# Nanobody mutations against an Aliikangiella antibiotic biosynthesis monooxygenase

Target, the Aliikangiella antibiotic biosynthesis monooxygenase: MIRVIIERQINDGCFHDYLDLIRRARKQATAIDGFIAGELLHEKSNENHAVIISSWENCESWESWLNSEERKAVMSDMRPLLENDEKITVLESSQLLS

Starting nanobody binder, numbered sequentially: QVQLQESGGGLVQAGDSLRLSCAASGRTDNIQAMGWFRQAPGKEREFVAASTRGTFYKDSVKGRFTISRNNAKNTVYLQMNSLKPEDTAVYYCVAWEYPPGSPNGWWKIKKYWGQGTQVTVSS

In silico complex, binder last:
């Protein structure tokens, strides 16, 4: 199991349109084999700083979604609503700590 | 590689309408989105609207502003109705270039900006 963190800075006043796109993206991602879970979060002191934490069975499952035409289409629609490119961090369990 | 030319700005009264136009020229093959930002004096440039496969708006202009696009002419329009003094700003046309390539290539979106057109709404 891996975790993926996505960070986005949303243009001010675009929250509702962003949420609509995220609902569509989540529906598509849940149909990918190996998707486990996802959570949409916002920084408490900066609501335009959006964070997604997701879990996938393996890197292959995550990359299948990442490179999908469905994700590309949503991101093409979403990108004008973002101040910057999104930041993606892929995480695995730290064996040295367990 | 892409030039943007805005037109249609001016001085109007509160409640009036204006229609902005922006034509893109040059290498437009990978322009997949066009839109508008605005900047009032002493403030940061802010998003107003974008046309992709759909349309998206800053919440404060929804219902008053309508974005439309003629892809054959590489032209985007902003119909601004029920204008308010707070809409006073320089309006900039923006085009987003989504170059073809690897997944990382689409994340290197290139933005092109017009020179801006002044919209002034008096009370």
């Amino acid at each position: 199991m891996i975790r993926v963190i996505i960070e986005r800075q949303i243009n001010d006043g675009c929250f509702h349109d962003y949420l609509d796109l995220i609902r569509r993206a989540r529906k598509q991602a849940t149909a990918i084999d190996g998707f486990i879970a996802g959570e949409l979060l916002h920084e408490k002191s900066n609501e335009n700083h959006a964070v997604i934490i997701s879990s996938w069975e393996n890197c292959e499952s995550w990359e299948s979604w990442l490179n999908s035409e469905e994700r590309k289409a949503v991101m093409s629609d979403m990108r004008p609503l973002l101040e910057n490119d999104e930041k993606i961090t892929v995480l695995e369990s730290s064996q040295l700590l367990s | 590689q892409v030039q943007l030319q805005e037109s249609g700005g001016g001085l109007v009264q509160a409640g009036d309408s204006l229609r902005l136009s922006c034509a893109a020229s040059g290498r437009t093959d990978n322009i997949q989105a066009m839109g508008w930002f605005r900047q009032a004096p002493g403030k940061e440039r802010e998003f107003v609207a974008a046309s992709t496969r759909g349309t998206f708006y800053k919440d404060s202009v929804k219902g008053r502003f309508t974005i439309s696009r003629n892809n054959a002419k590489n032209t985007v329009y902003l119909q601004m109705n029920s204008l308010k003094p707070e809409d006073t700003a320089v309006y900039y046309c923006v085009a987003w270039e989504y170059p073809p390539g690897s997944p990382n290539g689409w994340w290197k979106i290139k933005k092109y900006w017009g020179q801006g057109t002044q919209v002034t709404v008096s009370s």

All structures and effects come from computed models of the complex, and none was measured.

## Round 1: Thr52→Lys and Arg53→Lys

In the binder's CDR2, Thr52 hydrogen-bonded to the target's Asp77 and lay against Pro80, while Arg53 rested on Ala73 and held Asp77 by a salt bridge and a backbone hydrogen bond. The variant's predicted grip loosened sharply relative to the reference, the best design so far and here the starting one. No reliable pose emerged, and both mutations were dropped. Lysine preserved the charge at 53, but may have been too long for threonine's place against the target helix.

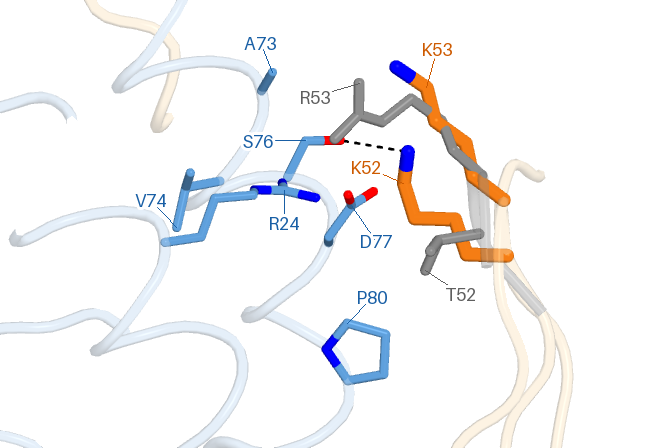
Thr52→Lys and Arg53→Lys near target Ala73, Asp77 and Pro80, with old side chains gray, new ones orange and target residues blue. The close-ups each come from a single predicted structure, whose polar contacts are dashed; the text goes by what most predictions agree on, which may be fewer bonds.

## Round 2: Asp59→Leu and Ile109→Arg

The binder's Asp59, in CDR2, hydrogen-bonded to target His16 and, backbone to backbone, to Gly13. Ile109, in CDR3, leaned on target Arg79. The variant's predicted affinity came out far behind the reference, and the pair was discarded. The model could not place the binder with confidence. Leucine's lack of a polar side chain, or repulsion between the new arginine and Arg79, could have been responsible.

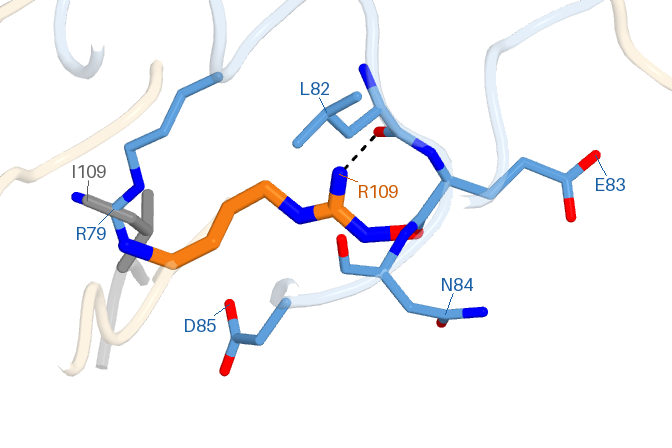
Ile109→Arg beside target Arg79, Glu83 and Asp85.

## Round 3: Arg53→Ser and Trp96→Arg

The binder's Arg53 paired with target Asp77, and Trp96 in CDR3 covered target Pro80. Next to the reference, this variant was predicted to bind much worse, and it was not kept. Its pose was uncertain. Serine could not form the salt bridge, and arginine replaced an aromatic face with positive charge near target Arg79, so either might have done the damage.

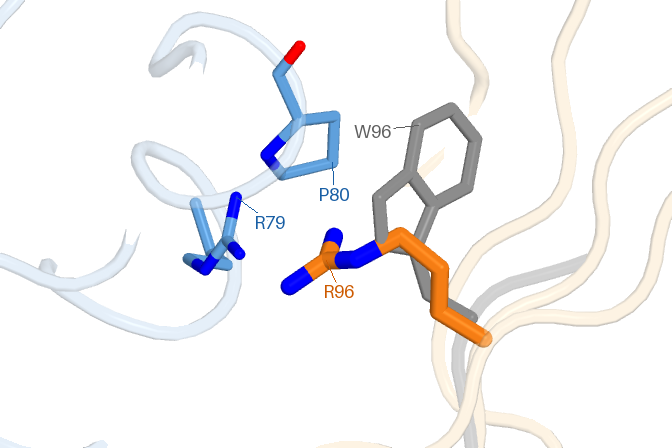
Trp96→Arg near target Arg79 and Pro80, with the variant laid onto the earlier design's pose.

## Round 4: Arg53→Phe

This mutation changed only the binder arginine that met target Ala73 and Asp77. Modeling suggested that the binder lost affinity, so Arg53 stayed. Phenylalanine retained the backbone hydrogen bond to Asp77 but neither the salt bridge nor the Ala73 packing. The arginine side chain itself therefore appeared to matter.

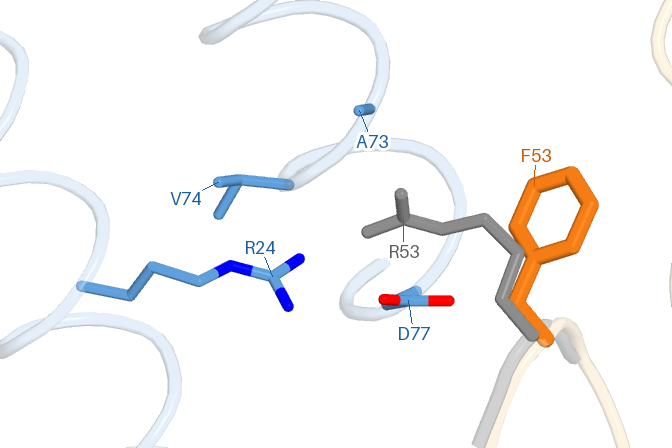
Arg53→Phe beside target Ala73 and Asp77.

## Round 5: Ile109→Thr

The binder's Ile109 offered only nonpolar contact to target Arg79. With threonine there, the predicted grip tightened, and the variant became the reference.

Thr109 still lay against Arg79, now hydrogen-bonded to it, and engaged Asp85 in a target loop through both side chain and backbone. A similarly branched residue bearing a hydroxyl probably suited these charged neighbors better. Binder Trp96 and Tyr98 also settled against Arg79, while Trp106 and Trp107 left target Met75 and Ile88, respectively.

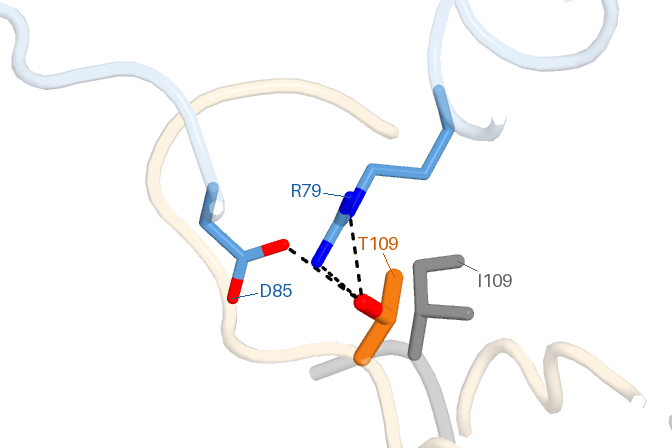
Ile109→Thr with target Arg79 and Asp85.

## Round 6: Gln32→Asp and Asn104→Ser

The binder's Gln32, in CDR1, only grazed target Ser76, and Asn104, in CDR3, hardly reached target Leu66 and Lys72. The variant's computed affinity came out ahead, making it the new reference, with Thr109 carried along.

Asp32 packed against and hydrogen-bonded to Ser76 and formed a salt bridge with Arg79. Ser104 lay against target Glu86 and hydrogen-bonded to it. Nearby, binder Gly101 gained a backbone hydrogen bond to Lys72 and Pro103 reached Leu66, although Tyr98 left Ser76. Both mutations turned marginal contacts into polar pairings, and this round could not divide the credit.

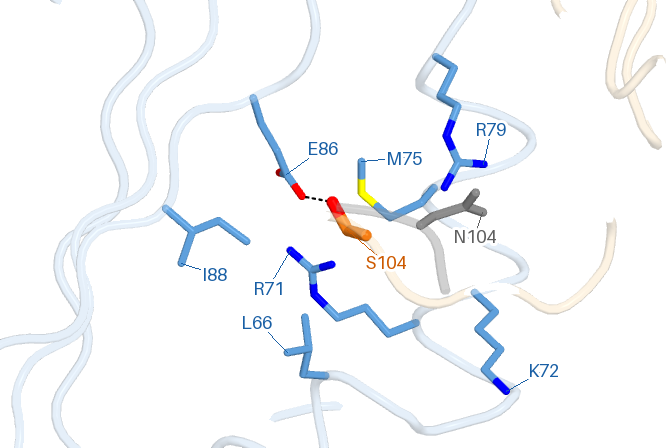
Asn104→Ser among target Leu66, Lys72 and Glu86.

## Round 7: Pro103→Ser and Thr109→Lys

In the binder's CDR3, Pro103 nestled against target Leu66, Asn67 and Lys72, and Thr109 hydrogen-bonded to Asp85. Next to the reference, the variant was predicted to bind far worse, and both mutations were set aside. No dependable pose was found. Serine may have slackened the loop, while lysine removed the hydroxyl at 109 and, like the arginine earlier, brought positive charge toward target Arg79.

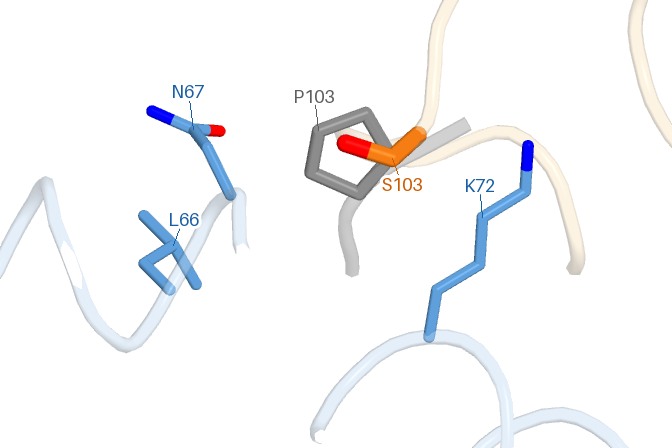
Pro103→Ser near target Leu66, Asn67 and Lys72.

## Round 8: Thr52→Lys and Trp96→Tyr

The binder's Thr52 and Trp96 both touched target Pro80, with Thr52 also bonding to Asp77. Modeling suggested a large loss of affinity, and the reference stood. The binding arrangement was again unresolved. Tyrosine was the milder substitution, and Lys52 had now appeared in two heavy losses, which cast suspicion on it without isolating it.

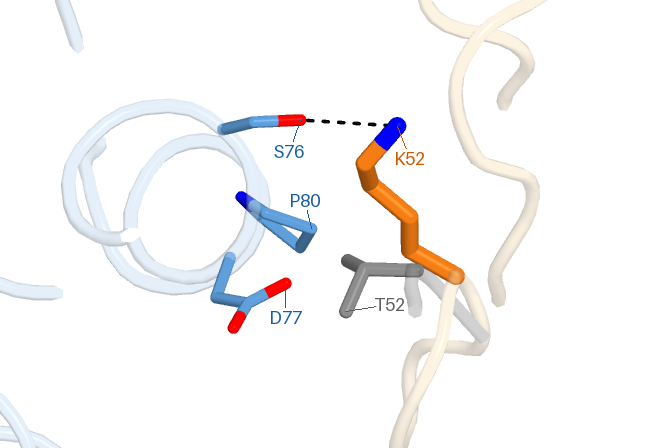
Thr52→Lys beside target Ser76, Asp77 and Pro80.

## Round 9: Pro103→Lys

Here the binder's proline against target Leu66, Asn67 and Lys72 was replaced alone. The predicted grip loosened, and proline was retained. Lys103 found no lasting partner, and binder Asp32 lost its salt bridge to Arg79. Proline's compact ring probably provided both packing and loop shape, which a flexible cation near target Lys72 could not.

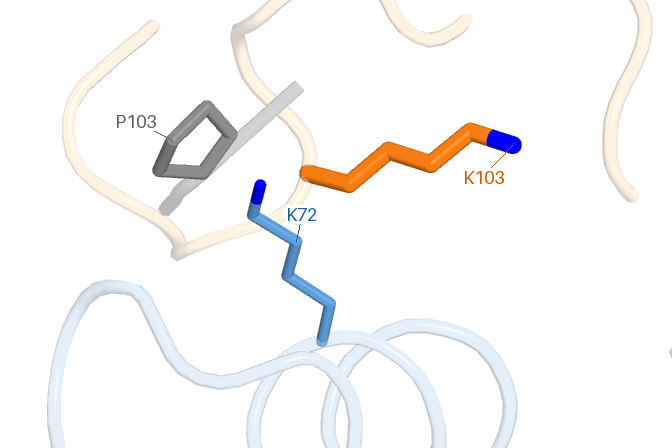
Pro103→Lys near target Lys72, with the old binder laid onto the new pose.

## Round 10: Lys58→Ala

The binder's Lys58, in CDR2, formed a salt bridge with Asp12 in a target loop and hydrogen-bonded to its backbone. The variant's predicted affinity came out about even with the reference, which kept Lys58. Alanine only brushed target Gly13, and binder Tyr57 and Pro103 lost contact with Asp17 and Leu66, respectively. The salt bridge apparently contributed little, perhaps because water competed for it.

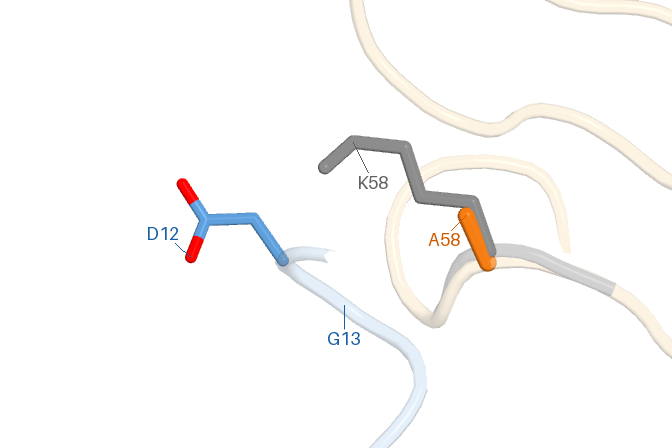
Lys58→Ala beside target Asp12 and Gly13.

## Round 11: Thr52→Asn and Pro103→Glu

The binder's Thr52 held target Asp77 and Pro80, while Pro103 met Leu66, Asn67 and Lys72. Next to the reference, the variant was predicted to bind much worse and was discarded. Asn52 hydrogen-bonded to the backbone of target Ser76 instead, giving up threonine's contacts. Glu103 made no stable contact despite a charge complementary to Lys72, suggesting that shape mattered more than charge at 103.

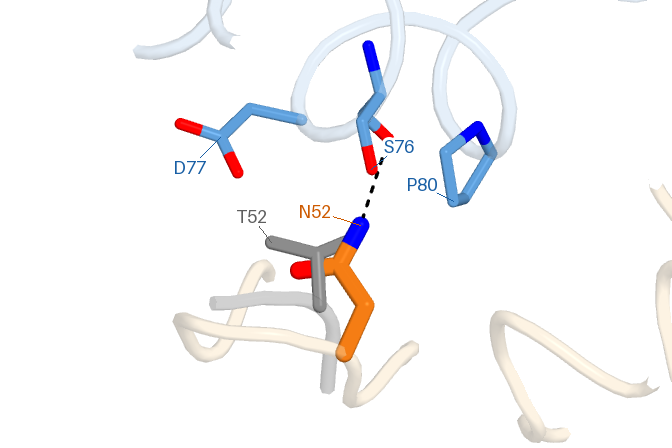
Thr52→Asn with target Ser76, Asp77 and Pro80.

## Round 12: Asp32→Ser

The binder's Asp32 hydrogen-bonded to target Ser76 and paired with Arg79. Modeling suggested that the binder lost affinity with serine, so aspartate stayed. Ser32 scarcely reached Ser76, and new packing by binder Trp96, Trp106 and Trp107 did not compensate. This single mutation supported a contribution from the carboxylate introduced in round 6.

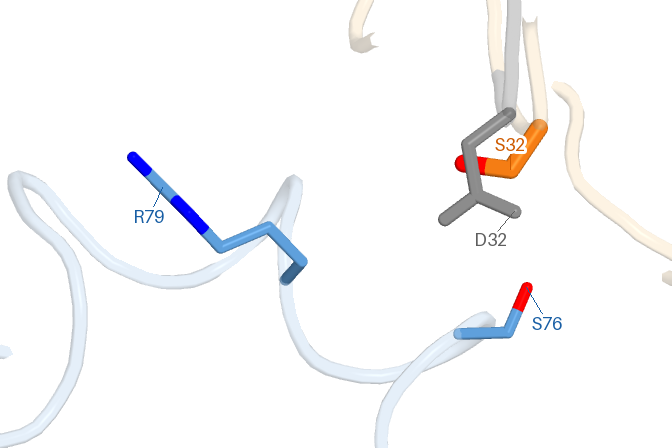
Asp32→Ser near target Ser76 and Arg79.

## Round 13: Tyr98→Pro

The binder's Tyr98, in CDR3, lay against target Arg79. With proline, the predicted grip loosened greatly, and the mutation was dropped. Pro98 made only glancing contact with Arg79, and binder Gly101 lost its hydrogen bond to Lys72. Beyond removing an aromatic partner for the arginine, proline may have distorted the CDR3 backbone.

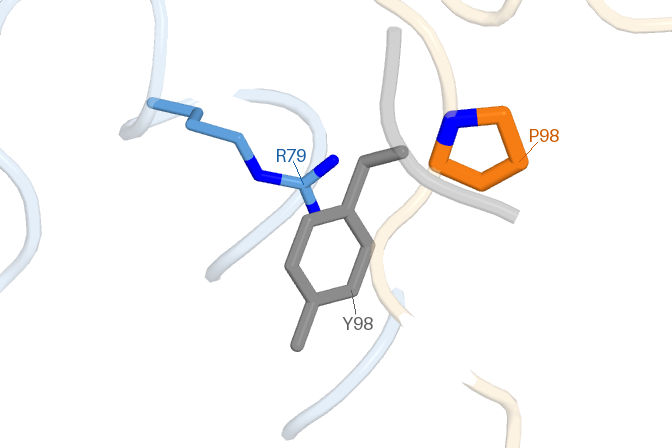
Tyr98→Pro beside target Arg79.

## Round 14: Asp59→Ser and Lys111→Asn

The binder's Asp59 bonded through its backbone to target Gly13, and Lys111, in CDR3, hydrogen-bonded to the backbone of target Glu83. The variant's computed affinity came out behind, leaving the reference unchanged. Ser59 preserved the backbone bond and added packing on Gly13, whereas the shorter Asn111 lost Glu83. That made 111 the likelier cause, though binder Asp32 also lost its salt bridge.

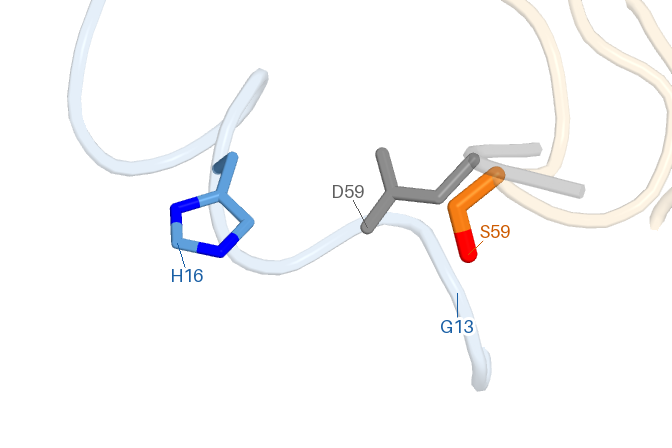
Asp59→Ser near target Gly13 and His16.

## Round 15: Asp32→Trp and Phe56→Met

The binder's Asp32 engaged target Ser76 and Arg79, and Phe56, in CDR2, sat among target Asp17, Leu21, Asp77 and Leu81. Next to the reference, the variant was predicted to bind worse and was not adopted. Met56 touched the same residues as phenylalanine. Trp32 spread over Ser76, Arg79 and Pro80 without aspartate's polar bonds, and binder Tyr98 left Arg79. The missing charge was a plausible cause, but a poorer methionine fit could not be excluded.

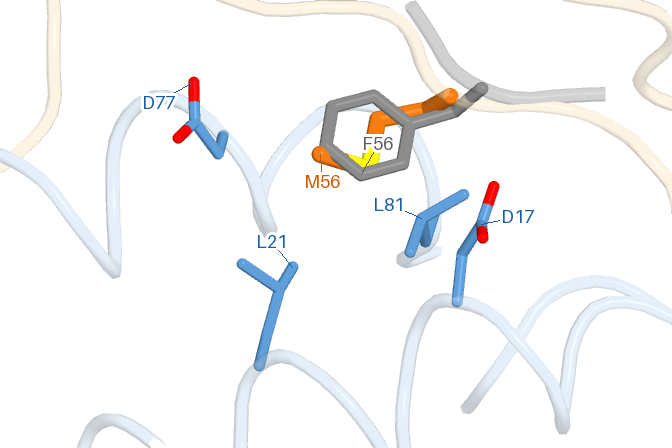
Phe56→Met among target Asp17, Leu21, Asp77 and Leu81.

## Round 16: Thr52→Ile and Gly101→Gln

The binder's Thr52 hydrogen-bonded to target Asp77, and the backbone of Gly101, in CDR3, bonded to target Lys72. Modeling suggested a steep loss of affinity, and neither mutation was kept. The model settled on no trustworthy pose. Isoleucine had threonine's branching but lacked its hydroxyl, and glutamine may have disfavored a turn that glycine allowed.

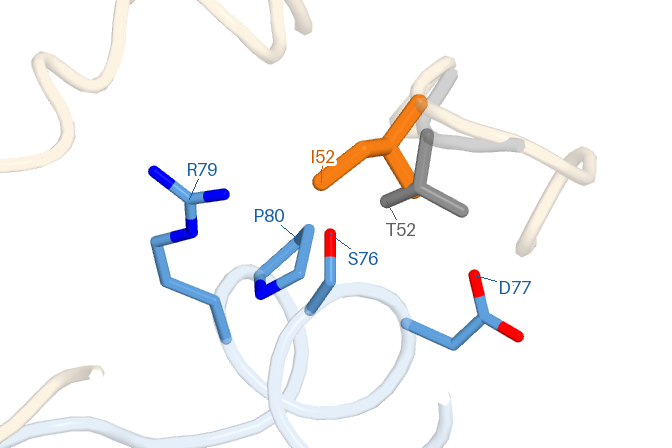
Thr52→Ile beside target Asp77 and Pro80.

## Round 17: Asp32→Lys and Arg53→Phe

The binder's Asp32 and Arg53 formed salt bridges with target Arg79 and Asp77, respectively. The variant's predicted grip loosened, and the reference held. Lys32 had no persistent contact, plausibly because Arg79 repelled it, and Phe53 again kept only the backbone bond to Asp77. The result agreed with the earlier single mutations at both positions.

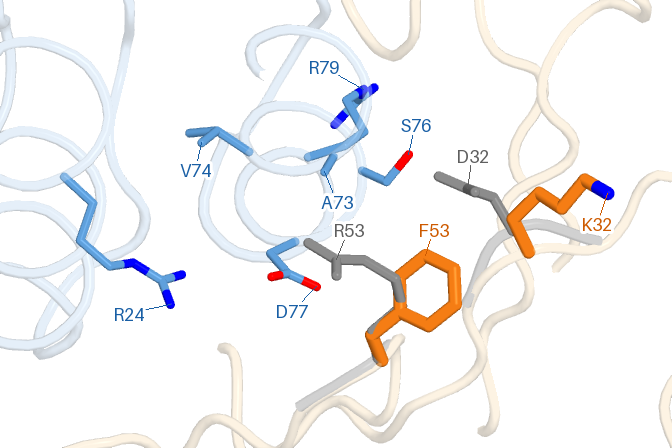
Arg53→Phe and Asp32→Lys near target Ala73, Ser76, Asp77 and Arg79.

## Round 18: Gly54→Ser

The binder's Gly54, in CDR2, lay just within reach of target Asp77. The variant's predicted affinity came out roughly even, and glycine was retained. Serine was equally marginal to Asp77, suggesting that a small side chain fitted here without finding a useful partner.

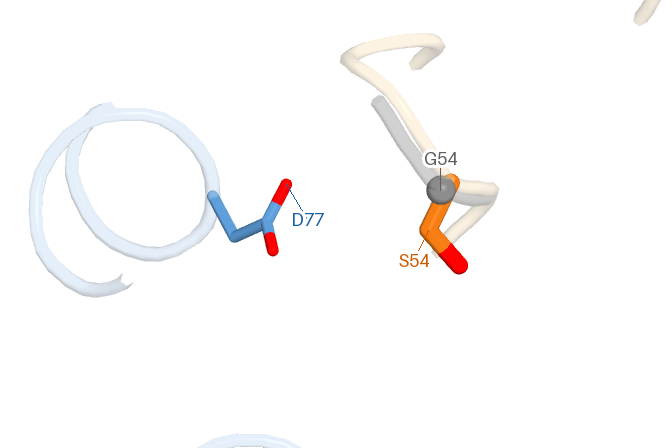
Gly54→Ser near target Asp77.

## The resulting design

The best design was the round 6 reference, carrying Gln32→Asp, Asn104→Ser and Ile109→Thr. It was predicted to bind far better than the start, with a confidently modeled interface.

Its sequence: QVQLQESGGGLVQAGDSLRLSCAASGRTDNIDAMGWFRQAPGKEREFVAASTRGTFYKDSVKGRFTISRNNAKNTVYLQMNSLKPEDTAVYYCVAWEYPPGSPSGWWKTKKYWGQGTQVTVSS

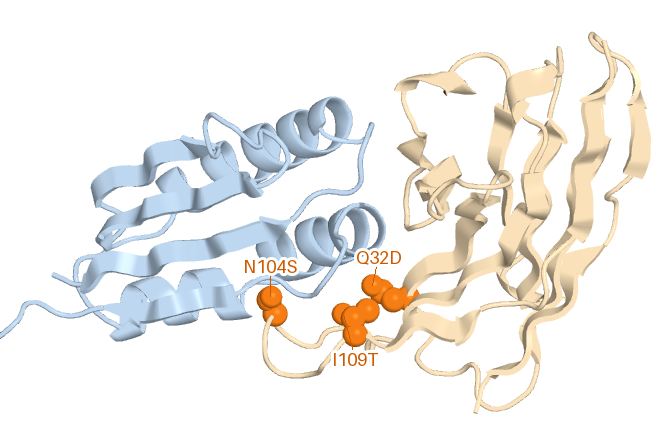
The whole final complex, with the target pale blue, the binder pale orange and side chains that differ from the start as orange spheres.

## What the predictions favored

The interface centered on the target's helical stretch from Lys72 to Leu81. The predictions favored complementing its charges with binder Asp32 opposite Arg79 and Arg53 opposite Asp77, and placing aromatic Tyr98 against Arg79. Small hydroxyl residues suited the target's acidic loop: Thr109 at Asp85 and, though never tested alone, Ser104 at Glu86. Proline was preferred at binder position 103.

Every variant that replaced binder Thr52 or Trp96, both against target Pro80, fared far worse, although each carried a second mutation. Binder Phe47 and Phe56 supplied hydrophobic contact around target Leu81, and Lys111 reached the backbone of Glu83, but their individual contributions remained untested. Binder positions 54 and 58 tolerated serine and alanine, respectively, without gain.

The predictions argued against proline at 98, a charged residue at 103, and giving up the charge at 32 or 53. On evidence from paired mutations only, they also disfavored enlarging Thr52 or placing positive side chains at 32, 96 or 109, near the target's Arg79.